Researcher: The target is the phosphohistidine phosphatase SixA from a Nitrospirota bacterium: MLFLIQHGEAMSEAEHPERPLTPRGRAEVQYVAELLARSSMPRPRDIWHSGKRRAAETAHIMTQALAPAASVQAVEGLMPNDDVQPMAHRLCRASDDLMIVGHLPFLSRLTSLLVAGQEEPALVRFRMGGVVALDRENERWVIVAVVTPELVRLDM

The starting binder is this nanobody: QVQLVESGGGSVQAGGSLRLSCAASGSTDDIEVYGWFRQAPGKEREGVAALLTEYGSTYYADSVKGRFTVSLDNAKNTVYLQMNSLKPEDTALYYCAANLKWVTFPPKPSSYDYWGQGTQVTVSA

Backbone model:
Amino acid sequence: MLFLIQHGEAMSEAEHPERPLTPRGRAEVQYVAELLARSSMPRPRDIWHSGKRRAAETAHIMTQALAPAASVQAVEGLMPNDDVQPMAHRLCRASDDLMIVGHLPFLSRLTSLLVAGQEEPALVRFRMGGVVALDRENERWVIVAVVTPELVRLDM
Amino acid sequence: QVQLVESGGGSVQAGGSLRLSCAASGSTDDIEVYGWFRQAPGKEREGVAALLTEYGSTYYADSVKGRFTVSLDNAKNTVYLQMNSLKPEDTALYYCAANLKWVTFPPKPSSYDYWGQGTQVTVSA
């Protein structure tokens, strides 16, 4: 199982140069993580992120709430405008459950490449703090769930 | 101020293992990230591994992924680099580094303010 998550809402660069998550962004990621933790979906053994502060903080929330035993790593090639082909190739050889915390347009292009064999058009709408779950069945990648903060927040 | 002292270098045959240590002293509670770098003769210093102290997430260069493991013992303020399945290409002077502010990955030497003196690792064929 592959989980692709766009980092939670982050401060603007003007607010903070390192752009940590906002209080809202932290809460939204927490809600999504708790929903996934109550589900029967597999827990990722590894969590990869881009190394941007907002991505690392999102990965941390996911680790604590969903997968406390997961290995958490900053991985090259996950920046917003990086080429998706190397990562897609790497994922086709992977066999373990994995979460990737990243950015747009990278995650949208990666999803389209894995599912439909080309980077465009977009197949799903990512939201900050939202998760797209993919599975590989019979040599094909398929989308099995899309979970967004709006779907899990009861007090909005 | 932070001071870093590396140890554990040496000579080993290809396929062997070594464990490097980096003892940190001074303002260690302020350290945001530890990094391991290496420099082979005639080459530029390159980032090998890193560890974010608050979040526990790690980074590994592609050339060492699956073979090297970075870890932190907070009680001893010591960061380790476990190096397994060593290759002659891993021969280098290995440096421990630290920074008090967030750094971008992959790690660049210019992003780290504090450095050890280095420990030599030699891997023979």
């Amino acid at each position: 199982m592959l989980f692709l998550i766009q980092h939670g809402e982050a401060m603007s660069e003007a607010e903070h140069p390192e752009r940590p998550l906002t209080p809202r962004g932290r809460a939204e990621v927490q809600y999504v993580a708790e929903l996934l933790a109550r589900s029967s979906m597999p827990r990722p053994r590894d969590i990869w992120h881009s190394g941007k502060r907002r991505a690392a903080e999102t990965a941390h929330i996911m680790t604590q709430a969903l997968a406390p035993a997961a290995s958490v790593q900053a991985v090259e090639g996950l920046m917003p405008n990086d080429d998706v082909q190397p990562m897609a190739h790497r994922l086709c050889r992977a066999s373990d459950d994995l979460m990737i915390v990243g950015h747009l347009p990278f995650l949208s292009r990666l999803t389209s490449l894995l599912v439909a064999g080309q980077e465009e058009p977009a197949l799903v709408r990512f939201r900050m703090g939202g998760v797209v779950a993919l599975d590989r069945e019979n040599e094909r990648w398929v989308i099995v769930a899309v979970v967004t903060p709006e779907l899990v927040r009861l007090d909005m | 101020q932070v001071q870093l002292v590396e140890s554990g270098g040496g000579s080993v045959q290809a396929g062997g293992s070594l464990r490097l240590s980096c003892a940190a002293s001074g303002s260690t509670d302020d350290i945001e990230v530890y990094g391991w770098f290496r420099q082979a003769p005639g080459k530029e210093r390159e980032g090998v591994a890193a560890l974010l102290t608050e979040y526990g997430s790690t980074y590994y260069a592609d050339s060492v992924k699956g073979r090297f493991t970075v870890s932190l013992d907070n009680a001893k303020n010591t960061v380790y680099l476990q190096m397994n399945s060593l290759k002659p290409e891993d021969t280098a002077l290995y440096y421990c580094a630290a920074n008090l502010k967030w750094v971008t990955f992959p790690p660049k030497p210019s992003s780290y303010d504090y450095w050890g003196q280095g420990t030599q690792v030699t891997v023979s064929a």

Where does it sit?

Modeller: Nothing here is measured in a lab: both structures and outcomes are computed predictions. The site spans target strand residues H49 and V72 to A74, helix residues R53, A56, E57, H60 and R90, and loop residues E18, S50 to K52, E76 and M79. The nanobody meets it mainly through its CDR2 and CDR3 loops. Numbering is sequential along each chain, with no antibody scheme.

Researcher: What does V33Y/W102Y/F105A do to the binder?

Modeller: It makes it far less likely to bind, by the model. V33 in CDR1 has no stable contact, but in CDR3, W102 lies against target E18, K52, R53 and A56 and hydrogen-bonds to the G51 backbone, while F105 touches target G51 and A74. The variant cannot be placed reliably. Lost aromatic surface may be responsible, though the edits cannot be separated.

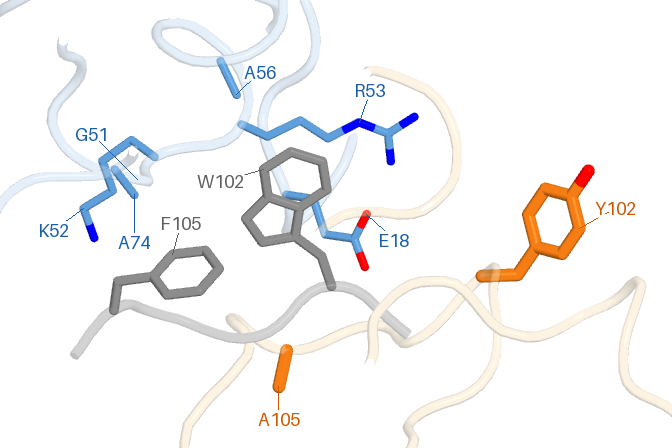
W102Y and F105A overlaid on the earlier pose near target E18, K52, R53 and A74, with old side chains gray, new ones orange and target residues blue. These views use one predicted model apiece and draw its polar contacts as dashes; the description keeps to bonds found in a majority of the models.

Researcher: And Y55R, in CDR2?

Modeller: It underperforms the start badly in silico. Binder Y55 rests against target E57 and H60 and hydrogen-bonds to E57. Arginine could in principle pair with that glutamate, yet no dependable pose emerges, suggesting that the ring matters more than a complementary charge.

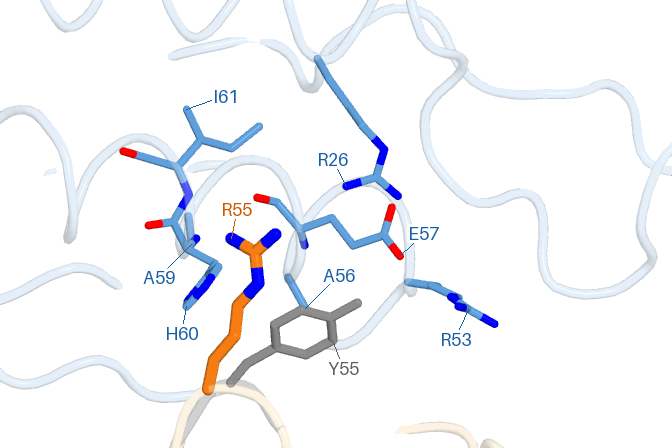
Y55R overlaid on the earlier pose, beside target A56, E57 and H60.

Researcher: What about S57Q, in the same loop?

Modeller: The modelled interaction gets much weaker. The binder's serine hydrogen-bonds to target H49, whereas with glutamine the nanobody has no clear placement. A longer side chain may not fit beside binder T58, whose backbone pairs with that of target V72 and A74.

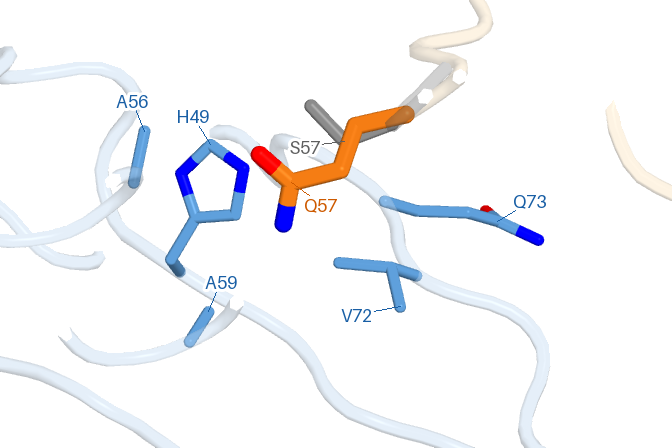
S57Q overlaid on the earlier pose, near target H49, V72 and Q73.

Researcher: How does Y55F fare?

Modeller: It outperforms the start in silico and becomes the current lead. Removing the hydroxyl removes the hydrogen bond to target E57, but the ring still meets E57 and H60 and adds A56. Binder E54 also gains a salt bridge to target R53. A purely nonpolar ring probably settles better against this helix.

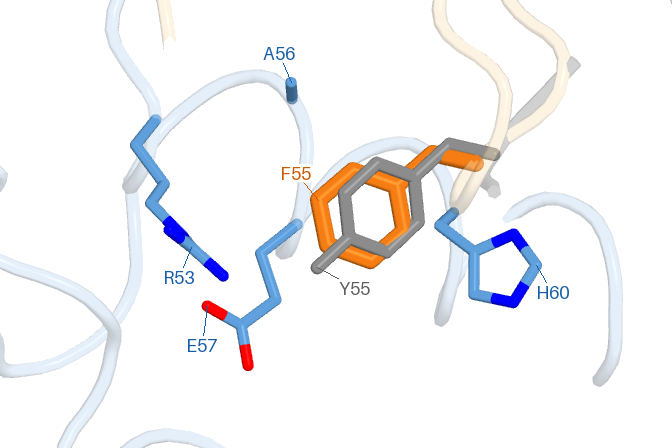
Y55F beside target R53, A56, E57 and H60.

Researcher: What happens with E32R, in CDR1?

Modeller: The modelled interaction gets stronger, so the edit is kept. The glutamate only grazes target R53, while the arginine forms a salt bridge with target E18. That pairing apparently outweighs both the nearby positive charge of R53 and the loss of its bridge to binder E54.

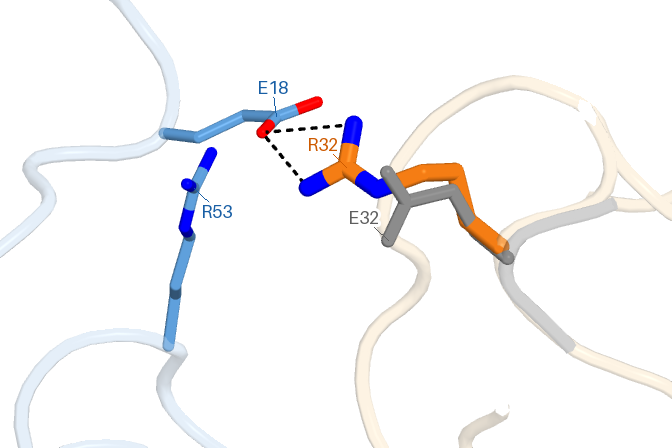
E32R with target E18 and R53.

Researcher: Suppose the tyrosine returns, with F55Y?

Modeller: That variant is less likely to bind than the current lead, by the model. It regains the hydrogen bond to target E57 but loses the A56 contact, and binder R32 loses its bridge to target E18. An added hydrogen bond need not repay what shifts around it, and F55 stays.

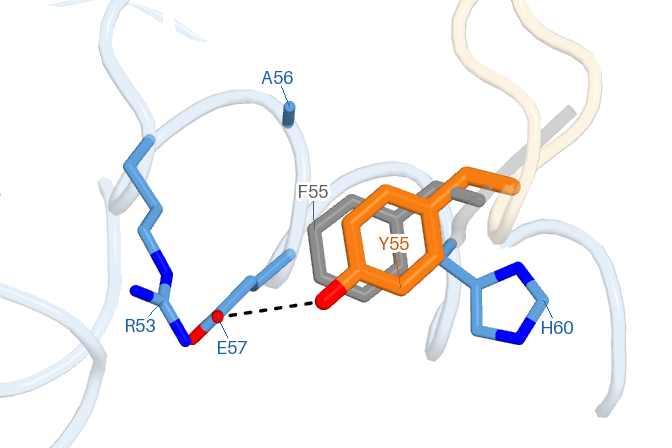
F55Y beside target R53, A56, E57 and H60.

Researcher: And W102E?

Modeller: It underperforms by a wide margin in silico. The tryptophan spreads across target E18, K52, R53 and A56, with hydrogen bonds to E18 and G51; glutamate yields no trustworthy pose. Although K52 and R53 are positive, their long side chains seem to need a broad ring against them more than an opposite charge.

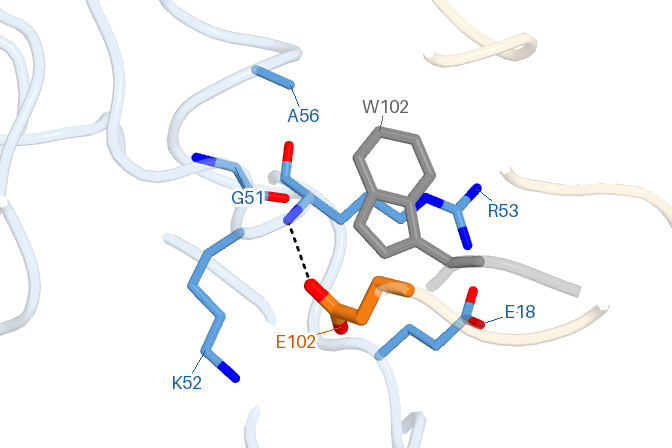
W102E among target E18, G51, K52, R53 and A56.

Researcher: What comes of V33I/P107S/P109E?

Modeller: Binding becomes more likely, by the model, and all three enter the current lead. None of the old residues holds a stable contact. In CDR3, S107 now hydrogen-bonds to target E76, while I33 and E109 remain without steady partners. Binder T104 gains contact with target G51 and K52, and binder F105 with target M79. Meanwhile binder Y59 loses its contact with target A74 and its hydrogen bond to E76, and binder Y60 leaves target Q73. Removing prolines may let CDR3 resettle, but no single edit can take the credit.

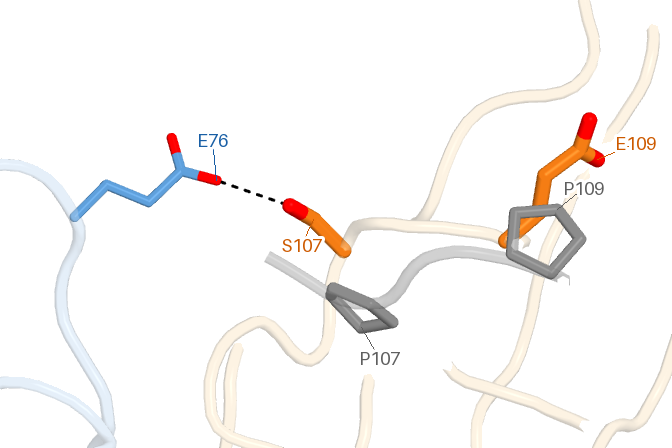
P107S and P109E, with target E76.

Researcher: How about S57R?

Modeller: The modelled interaction weakens sharply. Serine here bonds to target H49 and touches V72, and arginine leaves the pose unresolved. As with glutamine, crowding is a plausible cause.

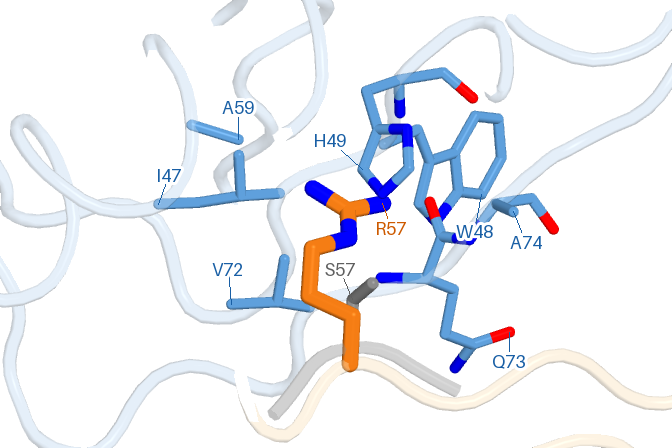
S57R overlaid on the earlier pose, near target H49, V72, Q73 and A74.

Researcher: What does L52W/T104E do?

Modeller: It outperforms the current lead in silico and replaces it. In CDR2, L52 has no lasting contact, whereas the larger tryptophan reaches target A74. In CDR3, E104 keeps threonine's contacts with target G51 and K52 and adds a salt bridge to that lysine. Binder Y59 and Y60 recover their lost contacts, though binder S57 leaves target V72. Either edit, or both, could supply the gain.

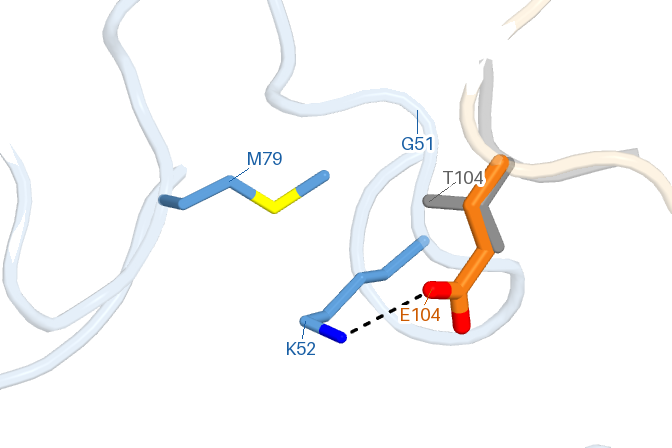
T104E with target G51, K52 and M79.

Researcher: And R32E/F55Y/W102Y?

Modeller: By the model, this is far less likely to bind. Binder position 32 loses its bridge to target E18. Binder Y55 bonds to target E57 but gives up the A56 contact and a backbone hydrogen bond to H60. Binder Y102 keeps tryptophan's hydrogen bonds yet no longer reaches target A56. Binder E104 also leaves target G51, and binder S107 loses its bond to target E76. These losses may add up.

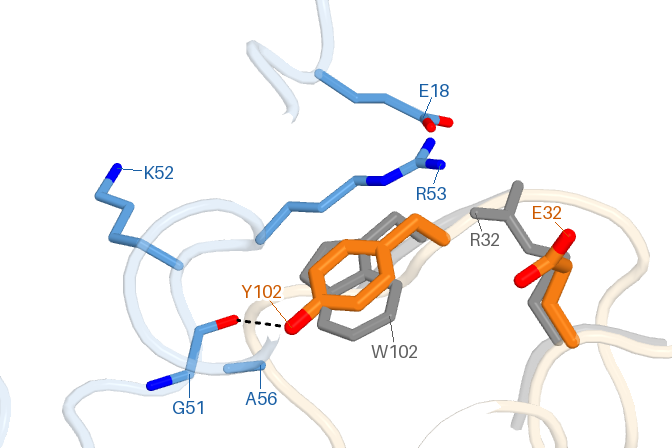
W102Y and R32E near target E18, G51, K52, R53 and A56.

Researcher: What about Y59N/W102S?

Modeller: It heavily underperforms the current lead in silico. Binder Y59, in CDR2, lies along target A74 and E76 and hydrogen-bonds to the latter, while binder W102 covers the patch around target K52. With small polar residues replacing both rings, no convincing pose appears. The tryptophan's loss might explain that alone, so Y59's share is unknown.

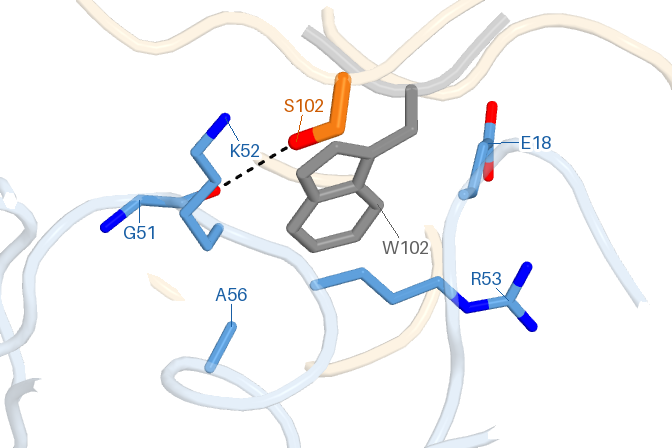
W102S among target E18, G51, K52, R53 and A56.

Researcher: How does F105L compare?

Modeller: The modelled interaction is essentially unchanged, and the current lead keeps F105. Phenylalanine rests on target M79, which leucine only brushes, so that contact seems to contribute little.

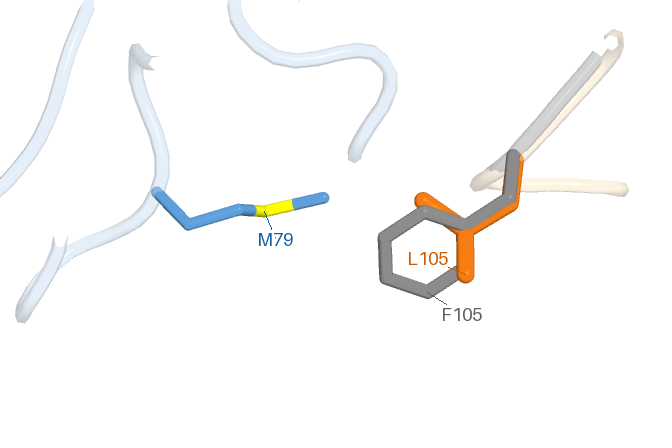
F105L beside target M79.

Researcher: And R32Y/W102Q?

Modeller: The modelled interaction becomes far weaker. The edits remove the charge that pairs with target E18 and the ring that covers target K52, R53 and A56, and the binder's placement becomes uncertain. This fits the other W102 replacements, though the cost of R32Y is not isolated.

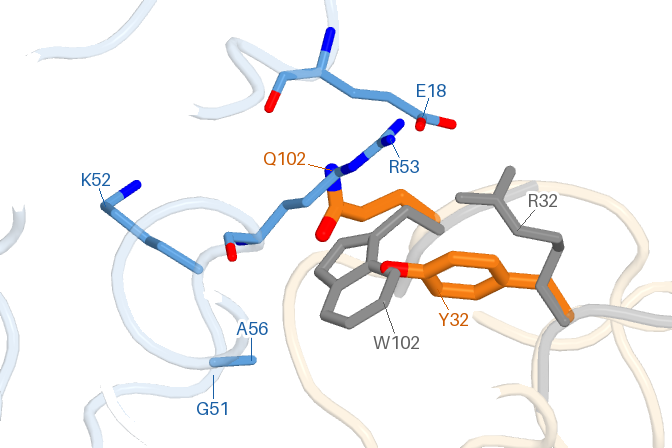
W102Q and R32Y overlaid on the earlier pose, near target E18, K52, R53 and A56.

Researcher: What happens with E104S/S107N?

Modeller: Binding is much less likely, by the model. Binder N107 preserves the hydrogen bond to target E76, but binder S104 loses the bridge to target K52 and merely skims S50, G51, K52 and M79. Binder R32 also parts from target E18, while binder E54 pairs with target R53 again. Losing the K52 and E18 bridges is a plausible cause, but neither edit appears alone.

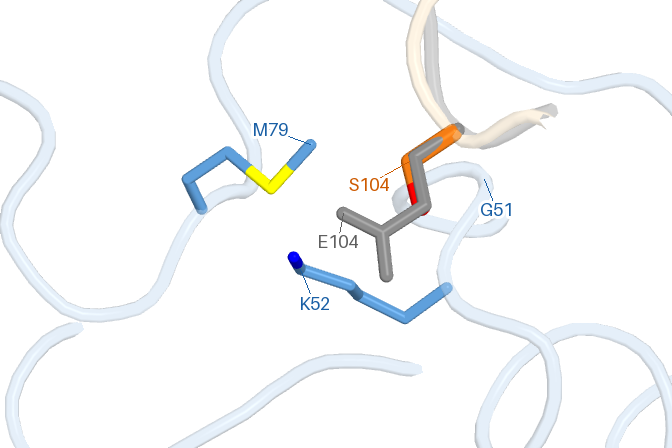
E104S with target G51, K52 and M79.

Researcher: Which design is best overall?

Modeller: The one carrying E32R/V33I/L52W/Y55F/T104E/P107S/P109E. It far outperforms the start in silico, with a confidently predicted interface. Its sequence is: QVQLVESGGGSVQAGGSLRLSCAASGSTDDIRIYGWFRQAPGKEREGVAALWTEFGSTYYADSVKGRFTVSLDNAKNTVYLQMNSLKPEDTALYYCAANLKWVEFPSKESSYDYWGQGTQVTVSA

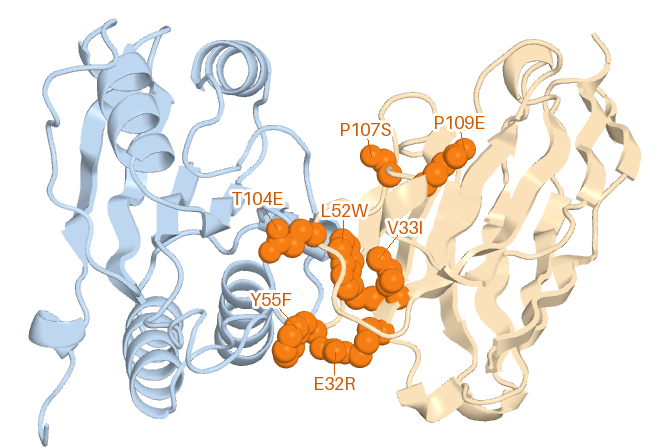
The whole final complex, with the target pale blue, the binder pale orange and side chains that differ from the start as orange spheres.

Researcher: So what does this target want from a binder?

Modeller: The predictions favor two aromatic anchors: tryptophan at binder position 102, across target E18, K52, R53 and A56, and phenylalanine at 55, against target A56, E57 and H60. Along the target strands, they favor a small serine at 57 bonding to target H49, beside the backbone pairing of binder T58. Arginine at 32 suits target E18.

With less certainty, since they change alongside other residues, the predictions favor binder E104 opposite target K52, binder W52 and Y59 over target A74, and a polar side chain at 107 for target E76. Binder position 105 tolerates leucine. They argue against long side chains at 57, arginine or tyrosine at 55, and trading W102 for a smaller or charged residue, even where the charges look complementary.